Client: The target is PTS glucose transporter subunit IIA from Lactobacillus: MMNLFKKLLNKSNSLDIKNNEIITPLAGKIVNLETVSDPLFAQQIMGKTIAIKTNKISDIVNAPITGKIKALYPTGHAFGIESDSGLEVLVHIGIDTVNAKGKGFKILEHNQGERVKAGTPMVKVDFGKLSKTYDMLVFVVITKNIASKVEFKSLTEVEDNQIISI

The starting nanobody, numbered sequentially along its chain, is: QVQLVESGGGSAQPGGSLRLSCAVSGSTSRVKVMGWFRQAPGKQRELVARITRLFDTTNYADSVKGRFTISRDNGWNTVYLQSNSLKPEDSAVYYCNVKVISGSGRTLYDYWGQGTQVTVSS

Predicted complex (target, then binder):
């Protein structure tokens, strides 16, 4: 466990991610928001949104930008990071997964207010177990944008640590 | 369902301040978004500020950024708009808005207050 986390952290530290670039928090297929049942996400109420579906039974959800952890739910189902330039990105794991009360989520040694780099492992997720009860789409939301107006690329699939912003 | 009561409107001098409040009564457990809109004569209603329950995510119209602050109480029963450095172009009827998720979770319903007038003299 410790060796795997350290290995993943070392990999994330070698990434050449520019300020205000957003990377995907996990690999998967991009899902059309029109098919999403939760209207807060489907209508992009909180900002520009993409939804990612993994085919993995278990995976680690990574930090999408470099910055300070502005919010980290104790249940592990959601976290938000704010960059030095004020770009804020929320990752929300599943629909209604606050109701899992932390089951199926393991926060990887982080605290609110801590600074992380893009690609830093944040939460280990048991998608296999959770998907029996919940729709396990992973949402990436630009909740606060910057003057240059960061946008998501038009993609159908994403790979580990792939840049998803333009 | 929910009922909205606005207060705090009135007149101000340029550069002045007003604090708007909106009390939300009824069951607030499904309130997901609270906000303020405004409508000046001859113009369309526009978003001023909103706050989303998930992480207290706030959004502001460009015309009010740095001057207006949206906030809420801990119970999500009241939303406030602190309106500083007021300008004549801020004159409008201000409406409280809340979005409530349906029992099925598939629909957001909008509820609106009756509006409160803000007038900034020129």
């Amino acid at each position: 466990m410790m060796n795997l986390f350290k290995k993943l952290l070392n990999k994330s530290n070698s990434l050449d991610i520019k300020n205000n670039e957003i990377i995907t928090p996990l690999a998967g297929k991009i899902v059309n928001l029109e098919t999403v049942s939760d209207p807060l996400f489907a209508q992009q109420i909180m900002g520009k949104t993409i939804a990612i579906k993994t085919n993995k039974i278990s995976d680690i959800v990574n930090a999408p930008i470099t910055g300070k952890i502005k919010a980290l739910y104790p249940t592990g189902h959601a976290f938000g990071i704010e960059s030095d330039s004020g770009l804020e990105v929320l990752v929300h794991i599943g629909i209604d997964t606050v109701n899992a009360k932390g089951k199926g989520f393991k926060i990887l040694e982080h605290n609110q207010g801590e600074r992380v780099k893009a690609g830093t492992p944040m939460v280990k997720v048991d998608f296999g177990k959770l998907s029996k009860t919940y729709d396990m789409l992973v949402f990436v939301v630009i909740t606060k944008n910057i003057a240059s107006k960061v946008e998501f690329k038009s993609l159908t699939e994403v790979e580990d640590n792939q840049i998803i912003s333009i | 369902q929910v009922q909205l009561v606005e207060s705090g409107g009135g007149s101000a001098q340029p550069g002045g301040s007003l604090r708007l409040s909106c009390a939300v009564s009824g069951s607030t457990s499904r309130v997901k978004v609270m906000g303020w809109f405004r409508q000046a004569p001859g113009k369309q209603r526009e978003l001023v500020a909103r706050i989303t329950r998930l992480f207290d995510t706030t959004n502001y119209a460009d015309s009010v950024k740095g001057r207006f602050t949206i906030s809420r109480d801990n119970g999500w029963n009241t939303v406030y708009l602190q309106s500083n450095s007021l300008k004549p172009e801020d004159s409008a009827v201000y409406y409280c808005n809340v979005k409530v998720i349906s029992g099925s979770g598939r629909t957001l319903y909008d509820y609106w207050g009756q509006g409160t007038q803000v007038t900034v003299s020129s």

Consultant: All structures and outcomes here are computed predictions, untested by experiment.

Client: Binder Ile101, in CDR3, rests against target Pro39. What happens to binding with Ile101Ser?

Consultant: It is predicted to improve, so this becomes the current lead. Ser101 has no stable target contact. Binder Thr52 gains target Leu40, while binder Phe55 and Leu108 lose some packing. These contacts don't explain the gain.

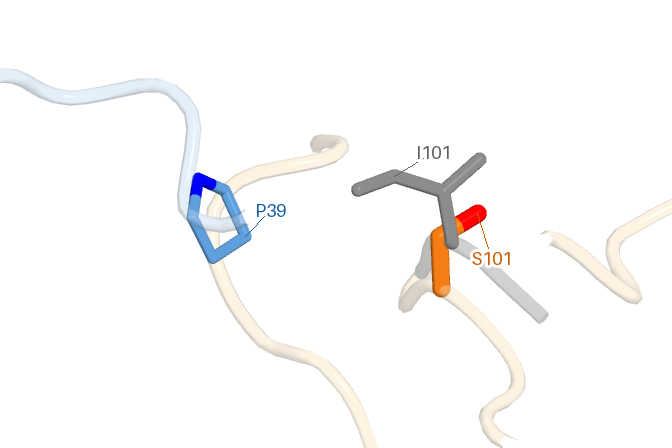
Ile101Ser beside target Pro39, with the old side chain gray, the new one orange and target residues blue. Here and below, any dashes link polar atoms that lie close in one sampled model; a bond that most other predictions lack is treated as absent in the text.

Client: Binder Arg106, in CDR3, grazes target Ser37 and Pro39. True or false: Arg106Lys strengthens binding.

Consultant: False; predicted binding is essentially unchanged, and the lead stays. Lysine brushes the same residues, so one long, positive side chain probably stands in for another.

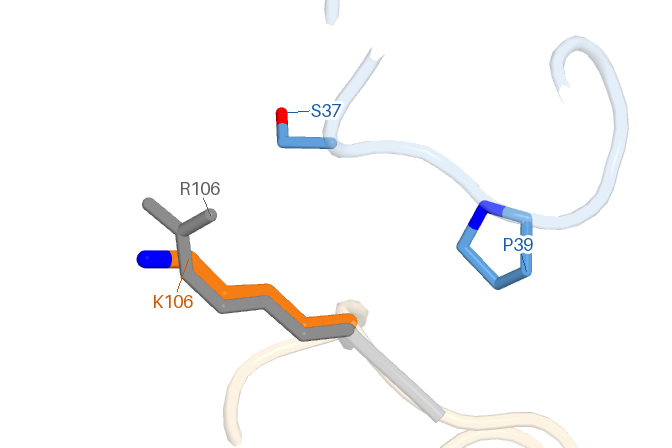
Arg106Lys with target Ser37 and Pro39.

Client: Binder Thr52, in CDR2, lies against target Leu40 and Met46. Would you expect Thr52Trp to help engagement?

Consultant: No, it should hinder engagement severely, so Thr52 stays. The variant has no reliable predicted placement on the target. Tryptophan may be too bulky for this spot.

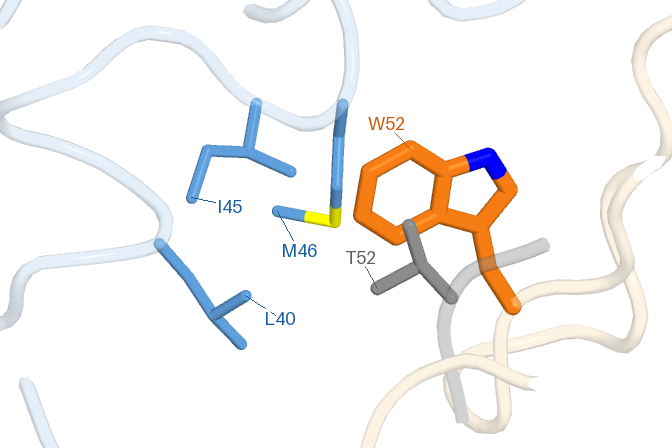
Thr52Trp with target Leu40, Ile45 and Met46.

Client: Back at binder Arg106, skimming target Ser37 and Pro39, what happens with Arg106Pro?

Consultant: Predicted binding gets much weaker, and the change is dropped. No dependable bound arrangement emerges. Since lysine is tolerated, proline's constrained backbone may be distorting CDR3.

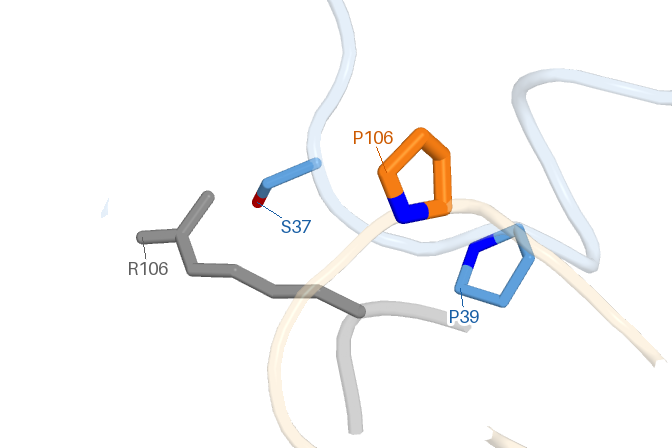
Arg106Pro with target Ser37 and Pro39.

Client: Binder Asn59, in CDR2, lightly touches target Ile45, Met46 and Thr143, while Leu108, in CDR3, meets target Pro39. True or false: Asn59Val/Leu108Ile strengthens binding.

Consultant: False; modelled binding gets far weaker, so neither is kept. The complex is too uncertain to read contacts from. Both changes add branching near the backbone, which might disturb the loops, but either could be responsible.

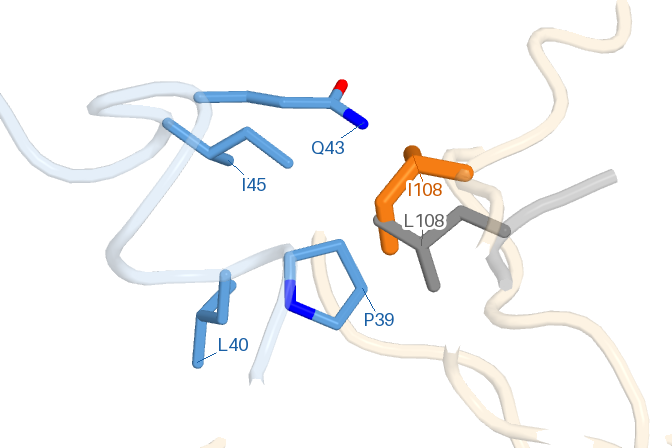
Leu108Ile with target Pro39, Leu40, Gln43 and Ile45.

Client: Binder Phe55, in CDR2, nestles among target Tyr73, Ala78, Leu90 and His92, and Lys99, in CDR3, leans on target Ile45. Should Phe55Gln/Lys99Ile help?

Consultant: No, it is predicted to hinder engagement greatly, and the lead stands. The binder's placement becomes uncertain. Losing an aromatic ring in a largely hydrophobic pocket could be costly, though the Lys99 change may matter too.

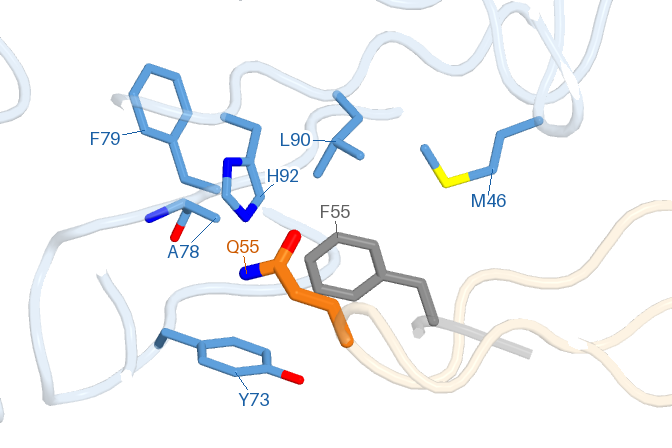
Phe55Gln with target Met46, Tyr73, Ala78, Phe79, Leu90 and His92.

Client: Binder Thr58, in CDR2, only just reaches target Thr143. What happens if we go with Thr58Gln?

Consultant: Nothing really; predicted binding is roughly unchanged, so Thr58 stays. Glutamine is just as peripheral, probably explaining the tolerance. Binder Phe55 gains target Ala71, and binder Asn59 hydrogen-bonds to target Met46's backbone, without evident benefit.

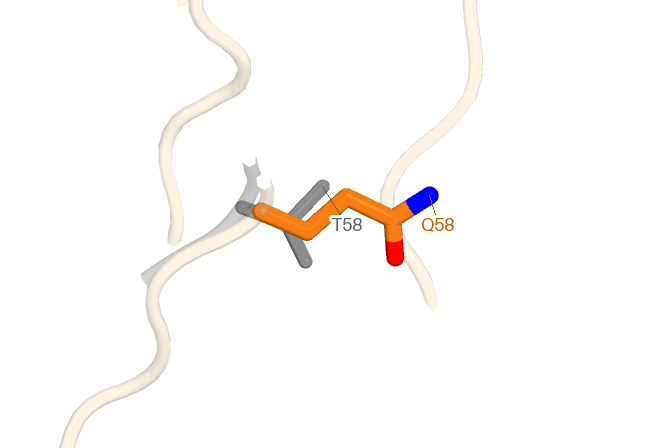
Thr58Gln, with no target residue close enough to draw.

Client: Binder Arg50, in CDR2, lies along target Ile45, and binder Phe55 contacts target Tyr73, Ala78, Leu90 and His92. True or false: Arg50Asn/Phe55Ile strengthens binding.

Consultant: False; computed binding is about the same, and neither carries forward. Asn50 scarcely reaches Ile45, while Ile55 retains Tyr73 and Leu90. That hydrophobic contact may suffice here, although the changes could also offset each other.

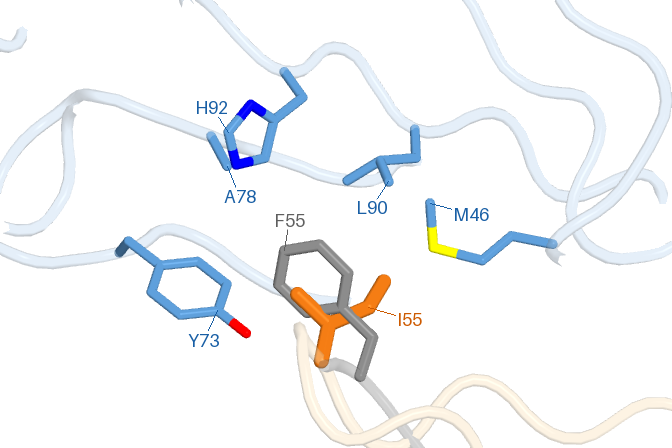
Phe55Ile with target Met46, Tyr73, Ala78, Leu90 and His92.

Client: Binder Phe55 occupies that same pocket, and Gly105, in CDR3, brushes target Ser37 and Pro39. Would you expect Phe55Arg/Gly105Pro to help?

Consultant: No, I'd expect much poorer engagement, so the lead holds. There is no trustworthy bound structure. Burying a charge and stiffening a flexible loop are both plausible costs that this variant can't separate.

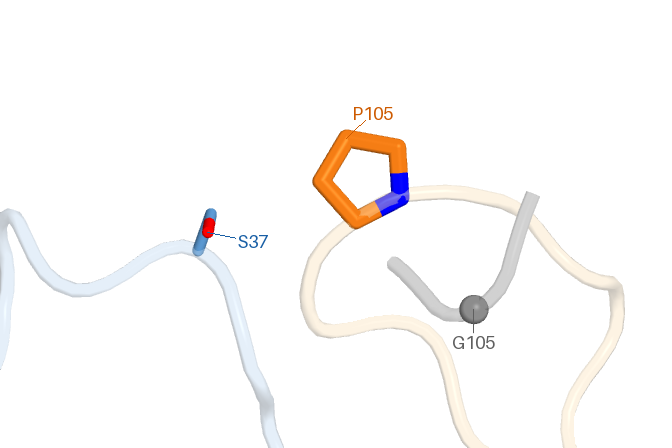
Gly105Pro near target Ser37, with the variant laid onto the earlier design's pose.

Client: Binder Leu54, in CDR2, touches target Leu40 and Met46, and its backbone hydrogen-bonds to target Tyr73. Its neighbour Phe55 sits in the Tyr73 pocket. What happens with Leu54Val/Phe55Tyr?

Consultant: Predicted binding improves, making this the current lead. Val54 keeps only Met46. Tyr55 contacts target Ala71, Tyr73, Gly80, Glu88, Leu90 and Thr143, takes over the backbone bond to Tyr73, and hydrogen-bonds to Glu88. A ring with a hydroxyl plausibly suits a greasy pocket with polar edges, but valine may share the credit.

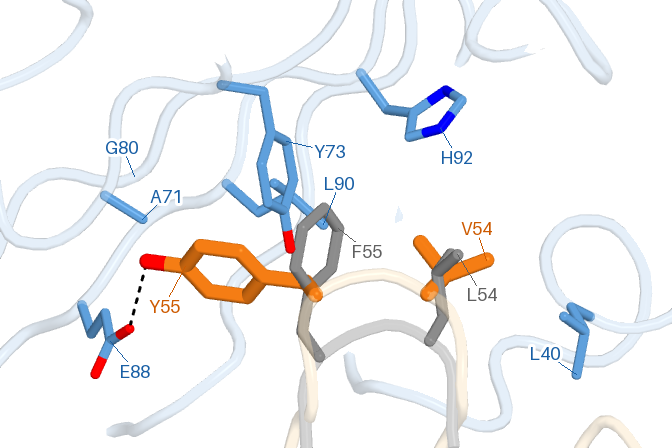
Leu54Val/Phe55Tyr with target residues including Leu40, Tyr73, Glu88, Leu90 and His92.

Client: Binder Tyr55 now holds those contacts, and binder Thr58 still grazes target Thr143. True or false: Tyr55Ile/Thr58His strengthens binding.

Consultant: False; predicted binding gets weaker, and both are dropped. Ile55 touches target Met46, Tyr73 and Leu90 without the hydrogen bonds. His58 makes no lasting contact, and binder Thr52 loses target Leu40. Losing tyrosine's polar bonds is a likely cost, though His58 may contribute.

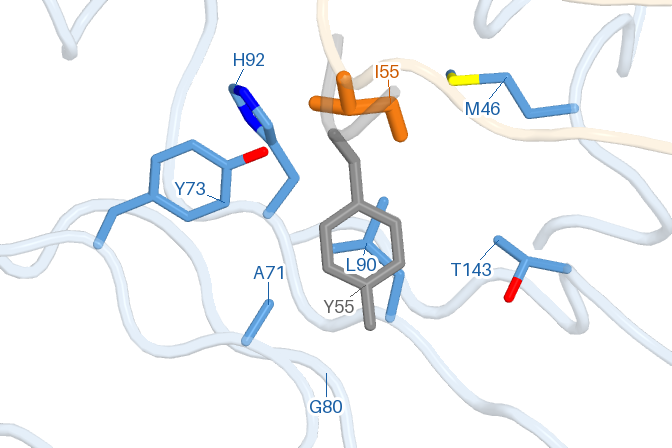
Tyr55Ile with target residues including Met46, Tyr73, Leu90 and His92.

Client: Binder Thr57, in CDR2, sits against target Met46 and Thr143. Would you expect Thr57Ile to help?

Consultant: Yes, it is predicted to help, and it joins the current lead. Ile57 keeps both partners, and its larger nonpolar surface probably suits methionine. Binder Val33, in CDR1, gains target Ile45, and binder Tyr55 now hydrogen-bonds to target His77 and His92. Meanwhile binder Thr52, Val54 and Tyr55 lose target Leu40, Met46 and Ala71, respectively.

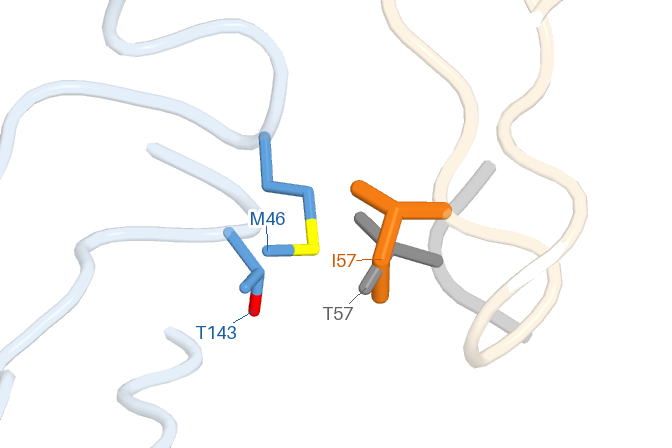
Thr57Ile with target Met46 and Thr143.

Client: Binder Thr52 touches target Met46, while binder Tyr55 lies against target Tyr73, Leu90 and His92 and bonds to both histidines. What happens with Thr52Ile/Tyr55Phe?

Consultant: Modelled binding gets weaker, so the lead stays. Ile52 contacts target Ile45 and Met46, and binder Val54 regains Met46. Phe55 packs broadly and makes a backbone bond to Tyr73, but the histidine bonds vanish. Extra packing apparently doesn't replace the hydroxyl, or the larger residue at 52 carries its own cost.

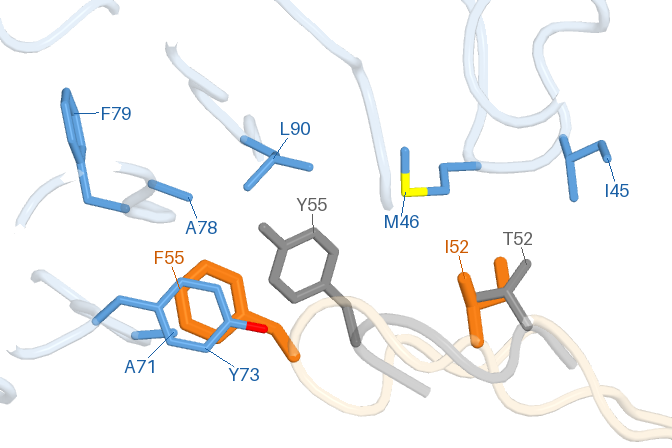
Thr52Ile/Tyr55Phe with target residues including Ile45, Met46, Tyr73 and Leu90.

Client: Binder Arg50 rests on target Ile45 and hydrogen-bonds to its backbone, while binder Arg106 skims target Ser37 and Pro39. True or false: Arg50Val/Arg106Trp strengthens binding.

Consultant: False; predicted binding falls sharply, and both arginines stay. Val50 has no persistent contact, while Trp106 settles against Ser37. Losing the hold on Ile45 may matter, but Asn50 is tolerated in an earlier pairing, so valine specifically, or the tryptophan, could be the problem.

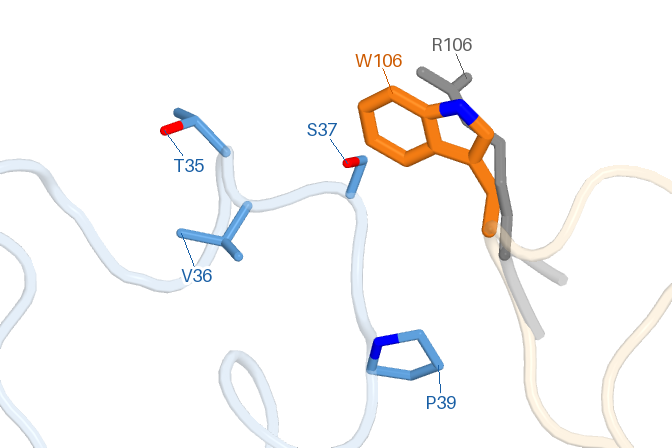
Arg106Trp with target Thr35, Val36, Ser37 and Pro39.

Client: Binder Gly105 lightly touches target Ser37 and Pro39, and binder Leu108 rests on Pro39. Should Gly105Asn/Leu108Ile help?

Consultant: No, it is expected to hinder engagement, so neither is kept. Asn105 hydrogen-bonds to target Asp38, Ile108 retains Pro39, and binder Lys32 gains target Leu40. The contacts don't account for the decline; loop strain is one possibility.

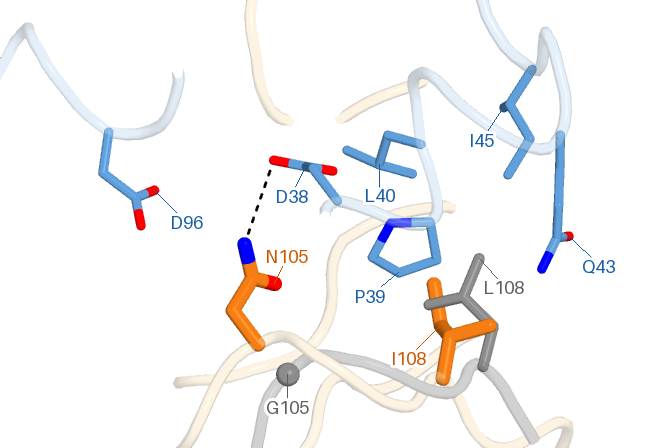
Gly105Asn/Leu108Ile with target residues including Asp38, Pro39 and Leu40.

Client: Binder Ser101 has no stable partner on the target. What happens if we go with Ser101Ile?

Consultant: Very little; predicted binding is roughly unchanged, so serine stays. Isoleucine restores the contact with target Pro39, which seems to add little. Serine's earlier advantage may depend on the surrounding sequence.

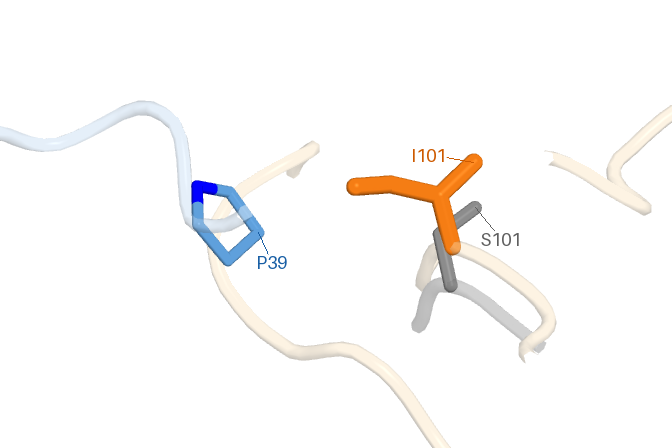
Ser101Ile with target Pro39.

Client: Which design comes out best overall?

Consultant: The one carrying Leu54Val/Phe55Tyr/Thr57Ile/Ile101Ser. It is predicted to bind far better than the start, with a confidently modelled interface. Its sequence is: QVQLVESGGGSAQPGGSLRLSCAVSGSTSRVKVMGWFRQAPGKQRELVARITRVYDITNYADSVKGRFTISRDNGWNTVYLQSNSLKPEDSAVYYCNVKVSSGSGRTLYDYWGQGTQVTVSS

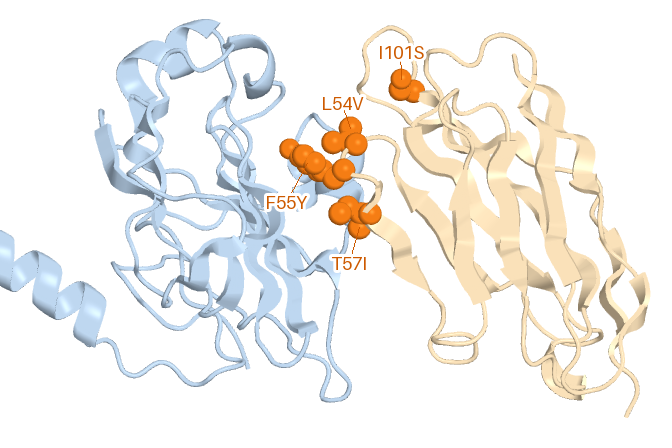
The final complex, with the target pale blue, the binder pale orange and side chains that differ from the start as orange spheres.

Client: What does this target want from a binder?

Consultant: The predictions favor an interface centred on CDR2. At binder position 55 they favor tyrosine, with its ring against target Tyr73 and Leu90 and its hydroxyl available to target His77 and His92. Around target Met46 they favor hydrophobic Ile57, whose benefit appears as a single change, alongside small Thr52.

Binder Val33 and the long side chains of Arg50 and Lys99 cover target Ile45, with Arg50 also bonding to its backbone. Binder Leu108 meets target Pro39, and the binder's framework Asp62 forms a salt bridge with target Lys149, though no variant isolates these residues' contributions.

The predictions argue against tryptophan at binder position 52 and proline at 106. More tentatively, because the changes come in pairs, they disfavor glutamine or arginine at 55, valine at 50, proline at 105 and isoleucine at 108. Overall, they favor matching the target's hydrophobic patches and nearby polar groups over simply adding contacts.